Engineer: The target is a glycosyltransferase family 32 protein from Morganellaceae.

Target sequence: MLQMNCFRDYLMHVIPKKIHYVWVGNKPKPQFVMDYIATWKKHLPDYEIIEWDNKKFEIINNKYAKEAFDNEQWAFVSDYIRLYALYHEGGIYLDTDVEITNSFDRFLNLEFF

Starting nanobody, numbered sequentially like the target: QVQLQESGGGSVQAGGSLRLSCVASGSISNIWLLDWYRQAPGKQRELVAGITSNGRTNYGDFVKGRFTISRDNAKNTVYLQMDSLKPEDTAVYYCAAVRRGSAGGGPDYWGHGTQVTVSS

Computed backbone of the complex, before any changes:
Amino acid sequence: MLQMNCFRDYLMHVIPKKIHYVWVGNKPKPQFVMDYIATWKKHLPDYEIIEWDNKKFEIINNKYAKEAFDNEQWAFVSDYIRLYALYHEGGIYLDTDVEITNSFDRFLNLEFF
Amino acid sequence: QVQLQESGGGSVQAGGSLRLSCVASGSISNIWLLDWYRQAPGKQRELVAGITSNGRTNYGDFVKGRFTISRDNAKNTVYLQMDSLKPEDTAVYYCAAVRRGSAGGGPDYWGHGTQVTVSS
């Protein structure tokens, strides 16, 4: 329970208050994904939530990532965007299957990929 | 490294029911979402239903309560119960899986598909 607050304080002093996530392609977000993102806003209200969508991905302009995108290799596209975002902007990256709750297991998965 | 094997397709008359099954195997610990898609002749592939590892569900608008997705985590199997079938439900139905971290674009793995044919 209390361990998250200590971990959060550490992140705020070392890492920018940005949460990156990826949603590329043409599929709308299912309601459960929107619900998960809402838990991030609720429990980390001081973080900027940054969506990497098709337009943001096109600005990266990387041939390798573009080929993966065109071939619908979504895991590889997401992996590339994650590394790019963290390298160039810092912050944390959350997969859209992450629900932020009182469970410490969810935060142990923040670095998981 | 994920294999998806569908079963349960076939022919039924309108108003009938079918239950599709999909067994997932391989490196499945990395899978967070299992979907059913369908593709009718001359149409784009479309989402029918999806279910997360903890049981949250999502349905395409055309389903209107006629289909129910469920899963048995012990058997790594996802089911699609299709009731009140209509001729427009005739399609190849695909099981599909989304890897953790893949977010947004659609499934990373696809099954071979199983034919569903609904006669009027």

All structures and effects discussed here are a model's predictions, plausible but never measured.

The first step is N58D, in CDR2, where Asn58 rests against the target's Pro30 and Phe32. What happens?

Analyst: It is predicted to improve binding and becomes the current lead. Asp58 keeps the same neighbours, while the binder's Arg99 loses a salt bridge to the target's Asp79, so the contacts don't explain the gain.

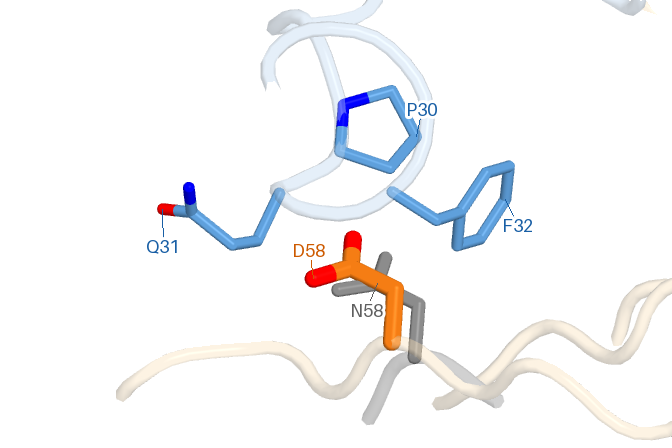
N58D beside the target's Pro30, Gln31 and Phe32, with the old side chain gray, the new one orange and target residues blue. Here and below, any dashes link polar atoms that lie close in one sampled model; the text follows the consensus of the predictions, so the two can differ.

Engineer: In CDR3, Arg100 forms a salt bridge with the target's Asp97. What about R100Y?

Analyst: That is predicted to diminish binding sharply, leaving no reliable bound arrangement. Tyrosine is uncharged, so losing the ion pair is the likely cause.

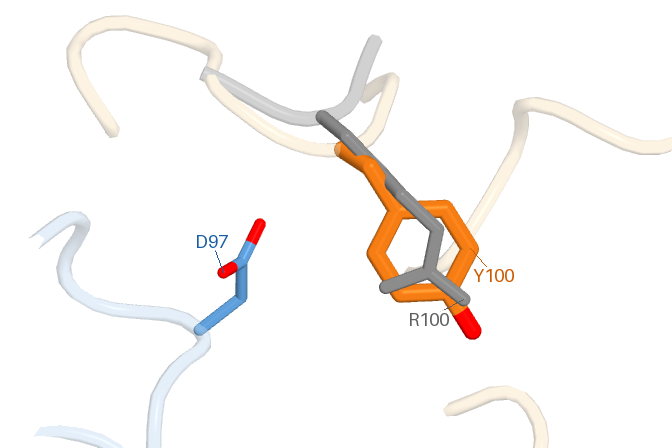
R100Y with the target's Asp97.

Engineer: Next is W32L + D35W, in CDR1. Trp32 lies against the target's Phe32 and Asp97, and the binder's Asp35 pairs with the target's Lys27.

Analyst: This is expected to be a far weaker binder, with no dependable placement. It gives up both an aromatic surface and a salt bridge, and either could be responsible.

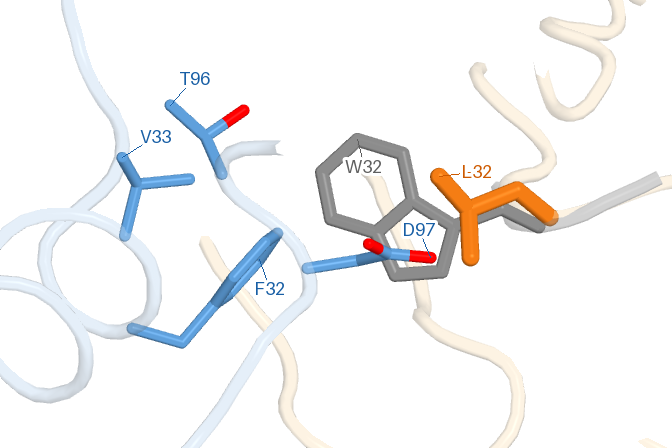
W32L near the target's Phe32, Val33, Thr96 and Asp97, with the variant laid onto the earlier design's pose.

Engineer: And G104S + G106Q, in CDR3? Gly104 grazes the target's Val22, Trp23, Val24 and Lys27, while Gly106 brushes Lys27 and Trp74.

Analyst: The pair is predicted to boost binding and joins Asp58 in the current lead. Ser104 sits against the target's Trp23 and Val24, hydrogen bonding to Val24's backbone, and Gln106 leans on Trp74. The binder's Trp32 and Arg56 gain contact with the target's Tyr36, and Arg56 trades the target's Asp35 for Glu99. The side chains probably fill gaps and steady the loop, though neither can be credited alone.

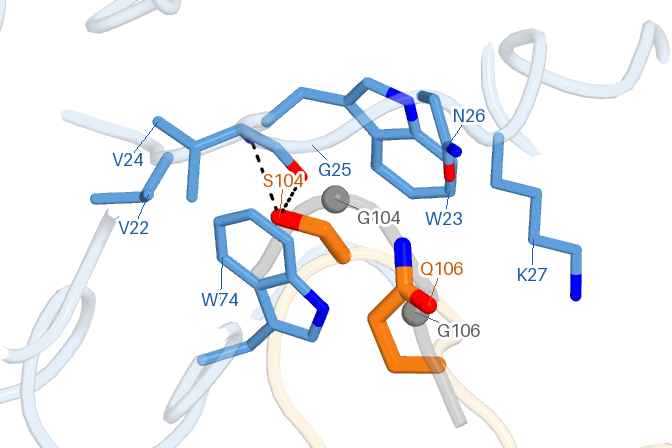
G104S + G106Q with the target's Val22 through Lys27 and Trp74.

Engineer: What does D35P do, at the binder aspartate that pairs with the target's Lys27?

Analyst: It is predicted to impair binding severely, and no clear pose emerges. Both replacements tried here remove the negative charge, suggesting the salt bridge matters, though proline may also distort the backbone.

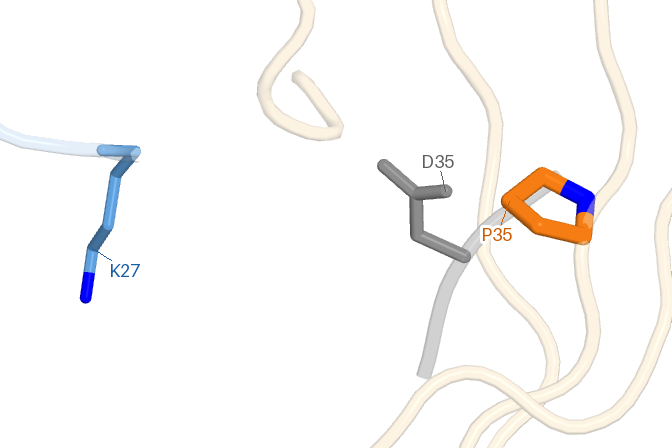
D35P with the target's Lys27.

Engineer: Asp58 now touches the target's Pro30 and Phe32 and hydrogen bonds to Gln31's backbone. How does D58Q compare?

Analyst: Predicted binding is about the same, so Asp58 stays. Gln58 keeps Pro30, leaves Phe32 and bonds to the target's Pro28 backbone instead. One polar contact may compensate for another.

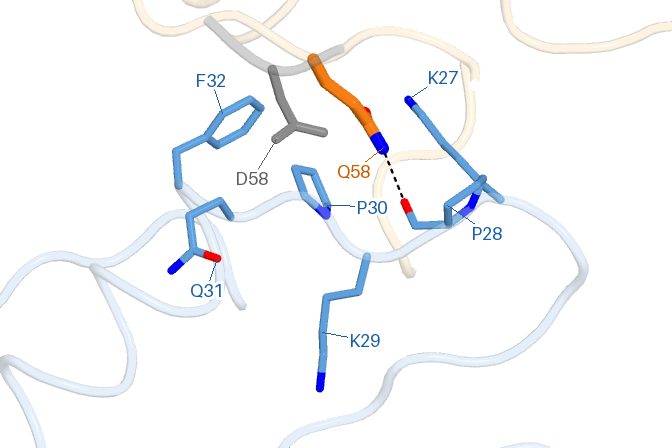
D58Q with the target's Lys27 through Phe32.

Engineer: Consider R100Y + G105D. Arg100 pairs with the target's Asp97, and Gly105's backbone hydrogen bonds to the target's Lys27.

Analyst: The variant is expected to be a much weaker binder and has no trustworthy pose. R100Y did as much alone, so this says little about Asp105.

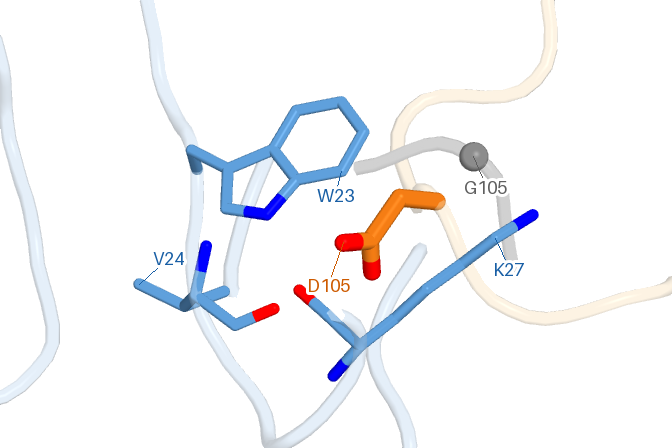
G105D near the target's Trp23, Val24 and Lys27, with the variant laid onto the earlier design's pose.

Engineer: In CDR2, Asn54 only skims the target's Tyr36. What follows from N54G?

Analyst: Binding is predicted to stay much as it is, and Asn54 remains. Gly54 has no lasting target contact, so the asparagine probably contributes little.

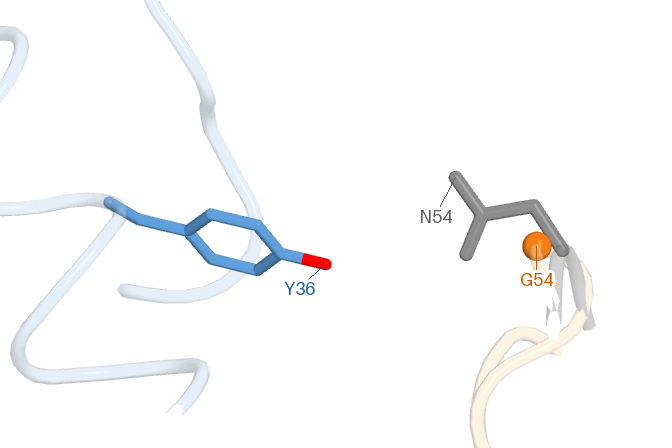
N54G with the target's Tyr36.

Engineer: What about G105D alone, at the glycine whose backbone bonds to the target's Lys27?

Analyst: It is predicted to diminish binding greatly, with the pose left uncertain. Although a lysine is nearby, there may be too little room for a charged side chain, or the loop may need glycine's flexibility.

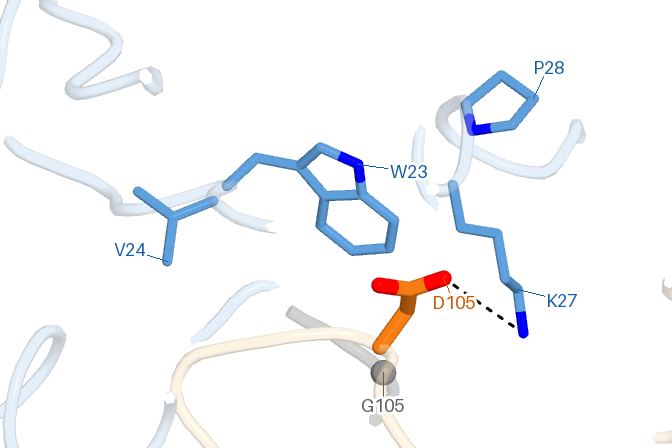
G105D with the target's Trp23, Val24, Lys27 and Pro28.

Engineer: The next step is Q106S, where Gln106 leans on the target's Trp74.

Analyst: A far weaker binder is expected. Ser106 makes only glancing contact with the target's Lys27 and Trp74. The binder's Ala103 also leaves Trp74, and its Gly101 loses a backbone hydrogen bond to the target's Asp97. Serine seems too short to hold the loop in place.

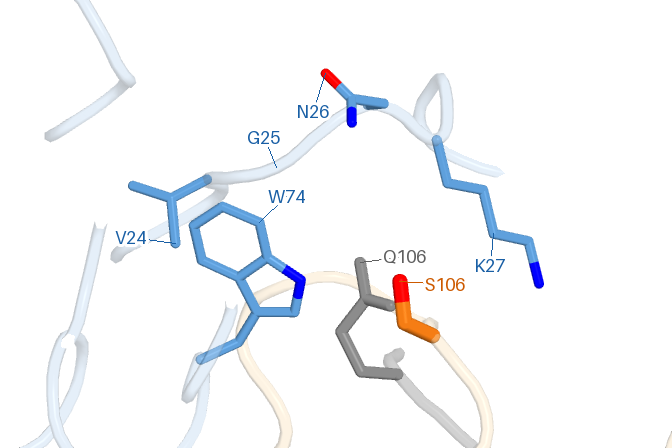
Q106S with the target's Val24 through Lys27 and Trp74.

Engineer: And S104F? Ser104 nestles against the target's Trp23 and Val24 and bonds to Val24's backbone.

Analyst: That is predicted to impair binding heavily, with no convincing placement. Phenylalanine lacks the hydroxyl and is probably too bulky for a spot that accepts glycine and serine.

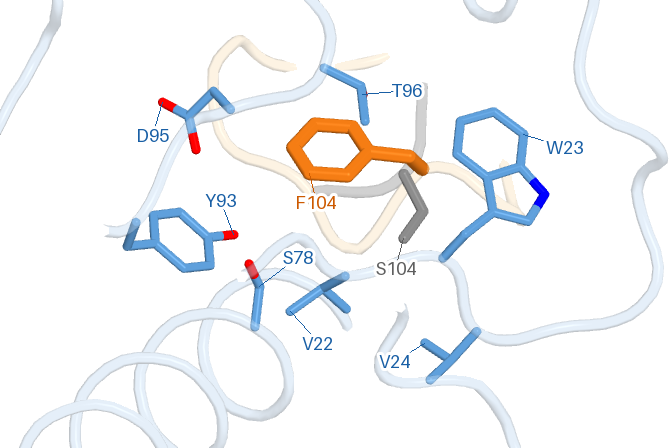
S104F with the target's Val22, Trp23, Val24, Ser78, Tyr93, Asp95 and Thr96.

Engineer: Take W32F + D58N. Trp32 contacts the target's Phe32, Tyr36 and Asp97, while Asp58 touches Pro30 and Phe32 and bonds to Gln31's backbone.

Analyst: Together they are predicted to diminish binding. The binder's new phenylalanine keeps the same partners with a smaller ring, and Asn58 lacks the Gln31 bond. Undoing the first step plausibly costs something, but the two effects can't be separated.

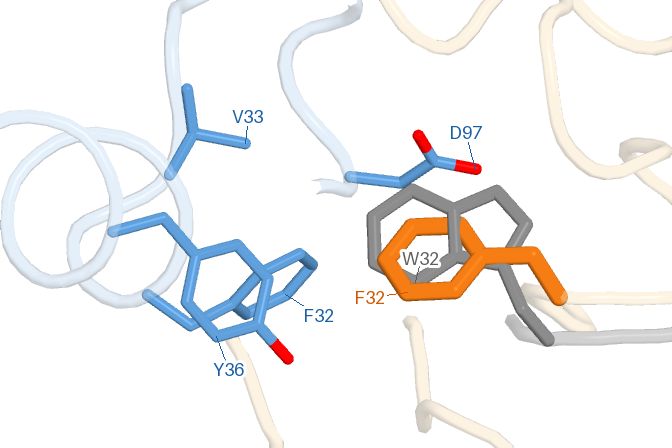
W32F with the target's Phe32, Val33, Tyr36 and Asp97.

Engineer: How does G105N fare, again at the glycine bonded to the target's Lys27?

Analyst: It is expected to be a weaker binder, though less drastically than with aspartate. Asn105 keeps the backbone bond and presses against the target's Trp23 and Lys27, but the binder's Arg56 shifts from the target's Tyr36 and Glu99 to its Asp35. A side chain here may nudge the whole nanobody, with charge adding to the cost.

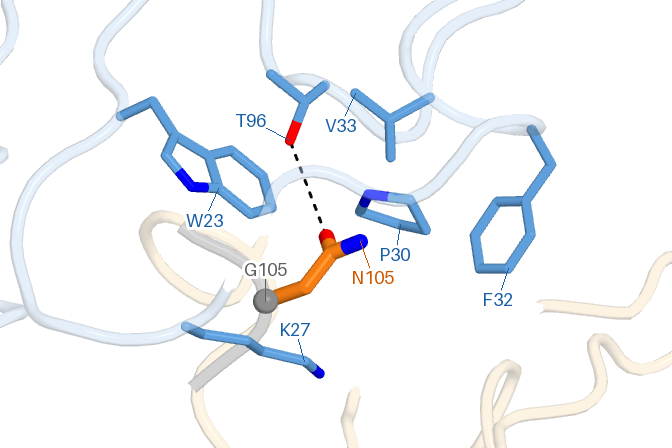
G105N with the target's Trp23, Lys27, Pro30, Phe32, Val33 and Thr96.

Engineer: Now D58N + Q106N. Asp58 meets the target's Pro30, Gln31 and Phe32, and Gln106 meets Trp74.

Analyst: The combination is predicted to impair binding. Asn58 again lacks the Gln31 bond. Asn106 still reaches Trp74 and bonds to the target's Val24 backbone, yet the binder's Ala103 slips off Trp74. Either substitution could account for the decline.

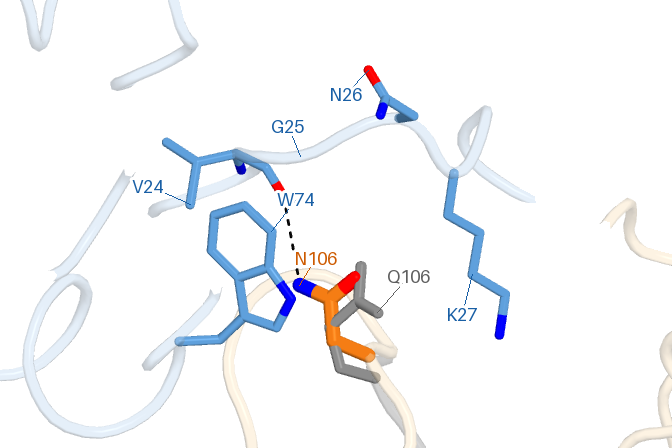
Q106N with the target's Val24 through Lys27 and Trp74.

Engineer: What about Q106L, at that same contact with the target's Trp74?

Analyst: This is expected to be a weaker binder. Leu106 touches the target's Lys27 and Trp74, but the binder's framework Leu47 loses Lys27, and its Trp32 and Arg56 lose the target's Tyr36. Covering Trp74 seems insufficient, and glutamine's unbranched reach and polar tip may fit better.

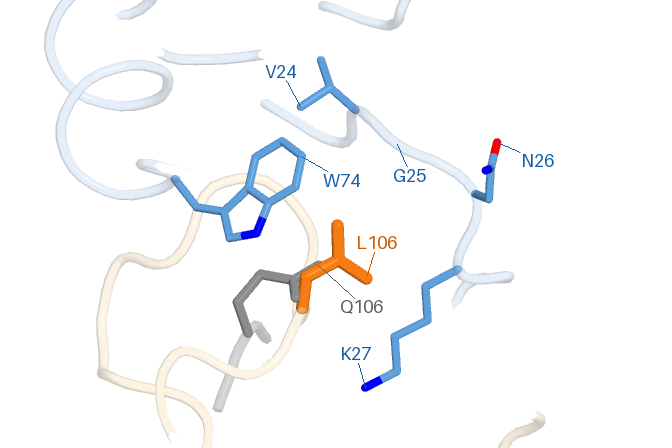
Q106L with the target's Val24 through Lys27 and Trp74.

Engineer: Asn54 still just brushes the target's Tyr36. What does N54D do?

Analyst: It is predicted to boost binding and enters the current lead. Asp54 lies near the target's Glu99, where like charges should repel, so the contacts don't explain this result.

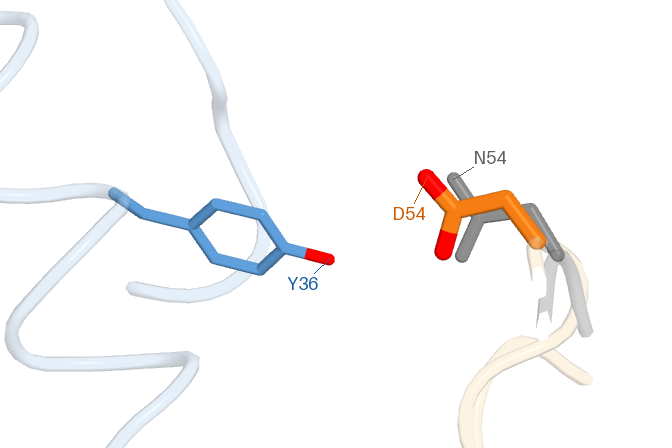
N54D with the target's Tyr36.

Engineer: And R99P, in CDR3, where Arg99 no longer holds any steady target contact?

Analyst: Predicted binding is essentially unchanged, so Arg99 stays. Pro99 makes no stable contact either, suggesting this side chain matters little in the current lead.

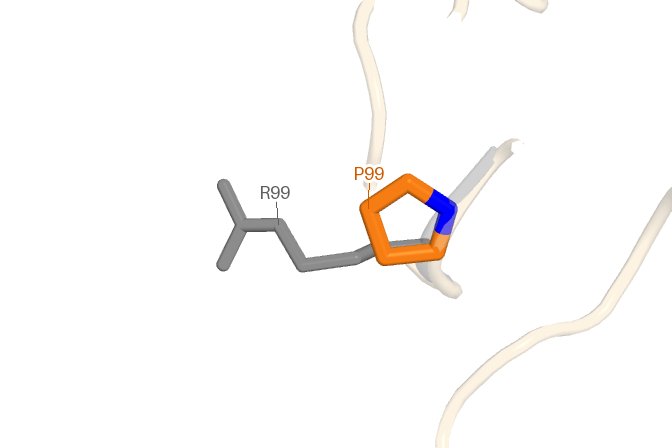
R99P, with no target residue close enough to draw.

Engineer: Which design comes out best overall?

Analyst: The one carrying N54D + N58D + G104S + G106Q. It is expected to be a far stronger binder than the start, although its modelled interface is only moderately certain.

Its sequence: QVQLQESGGGSVQAGGSLRLSCVASGSISNIWLLDWYRQAPGKQRELVAGITSDGRTDYGDFVKGRFTISRDNAKNTVYLQMDSLKPEDTAVYYCAAVRRGSASGQPDYWGHGTQVTVSS

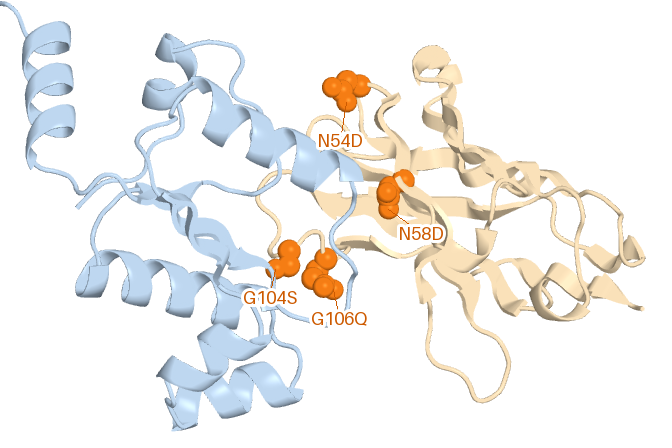
The final complex, with the target pale blue, the binder pale orange and side chains that differ from the start as orange spheres.

Engineer: What does this target want from a binder?

Analyst: The predictions favor two charged anchors, the binder's Arg100 against the target's Asp97 and the binder's Asp35 against the target's Lys27. In CDR3, they favor a small hydroxyl side chain at 104 for the target's Val22 to Val24 backbone, glycine at 105, and glutamine at 106 against the target's Trp74.

Around the target's Phe32 and Tyr36, they support keeping the binder's Trp32, though it is never changed alone. The binder's Arg56 also contacts that patch and the target's Glu99, but is untested. In the binder, position 58 does well with aspartate or glutamine, 54 prefers aspartate for unclear reasons, and 99 tolerates proline.

They argue against removing either anchor, adding bulk at 104, putting aspartate or asparagine at 105, and using serine or leucine at 106.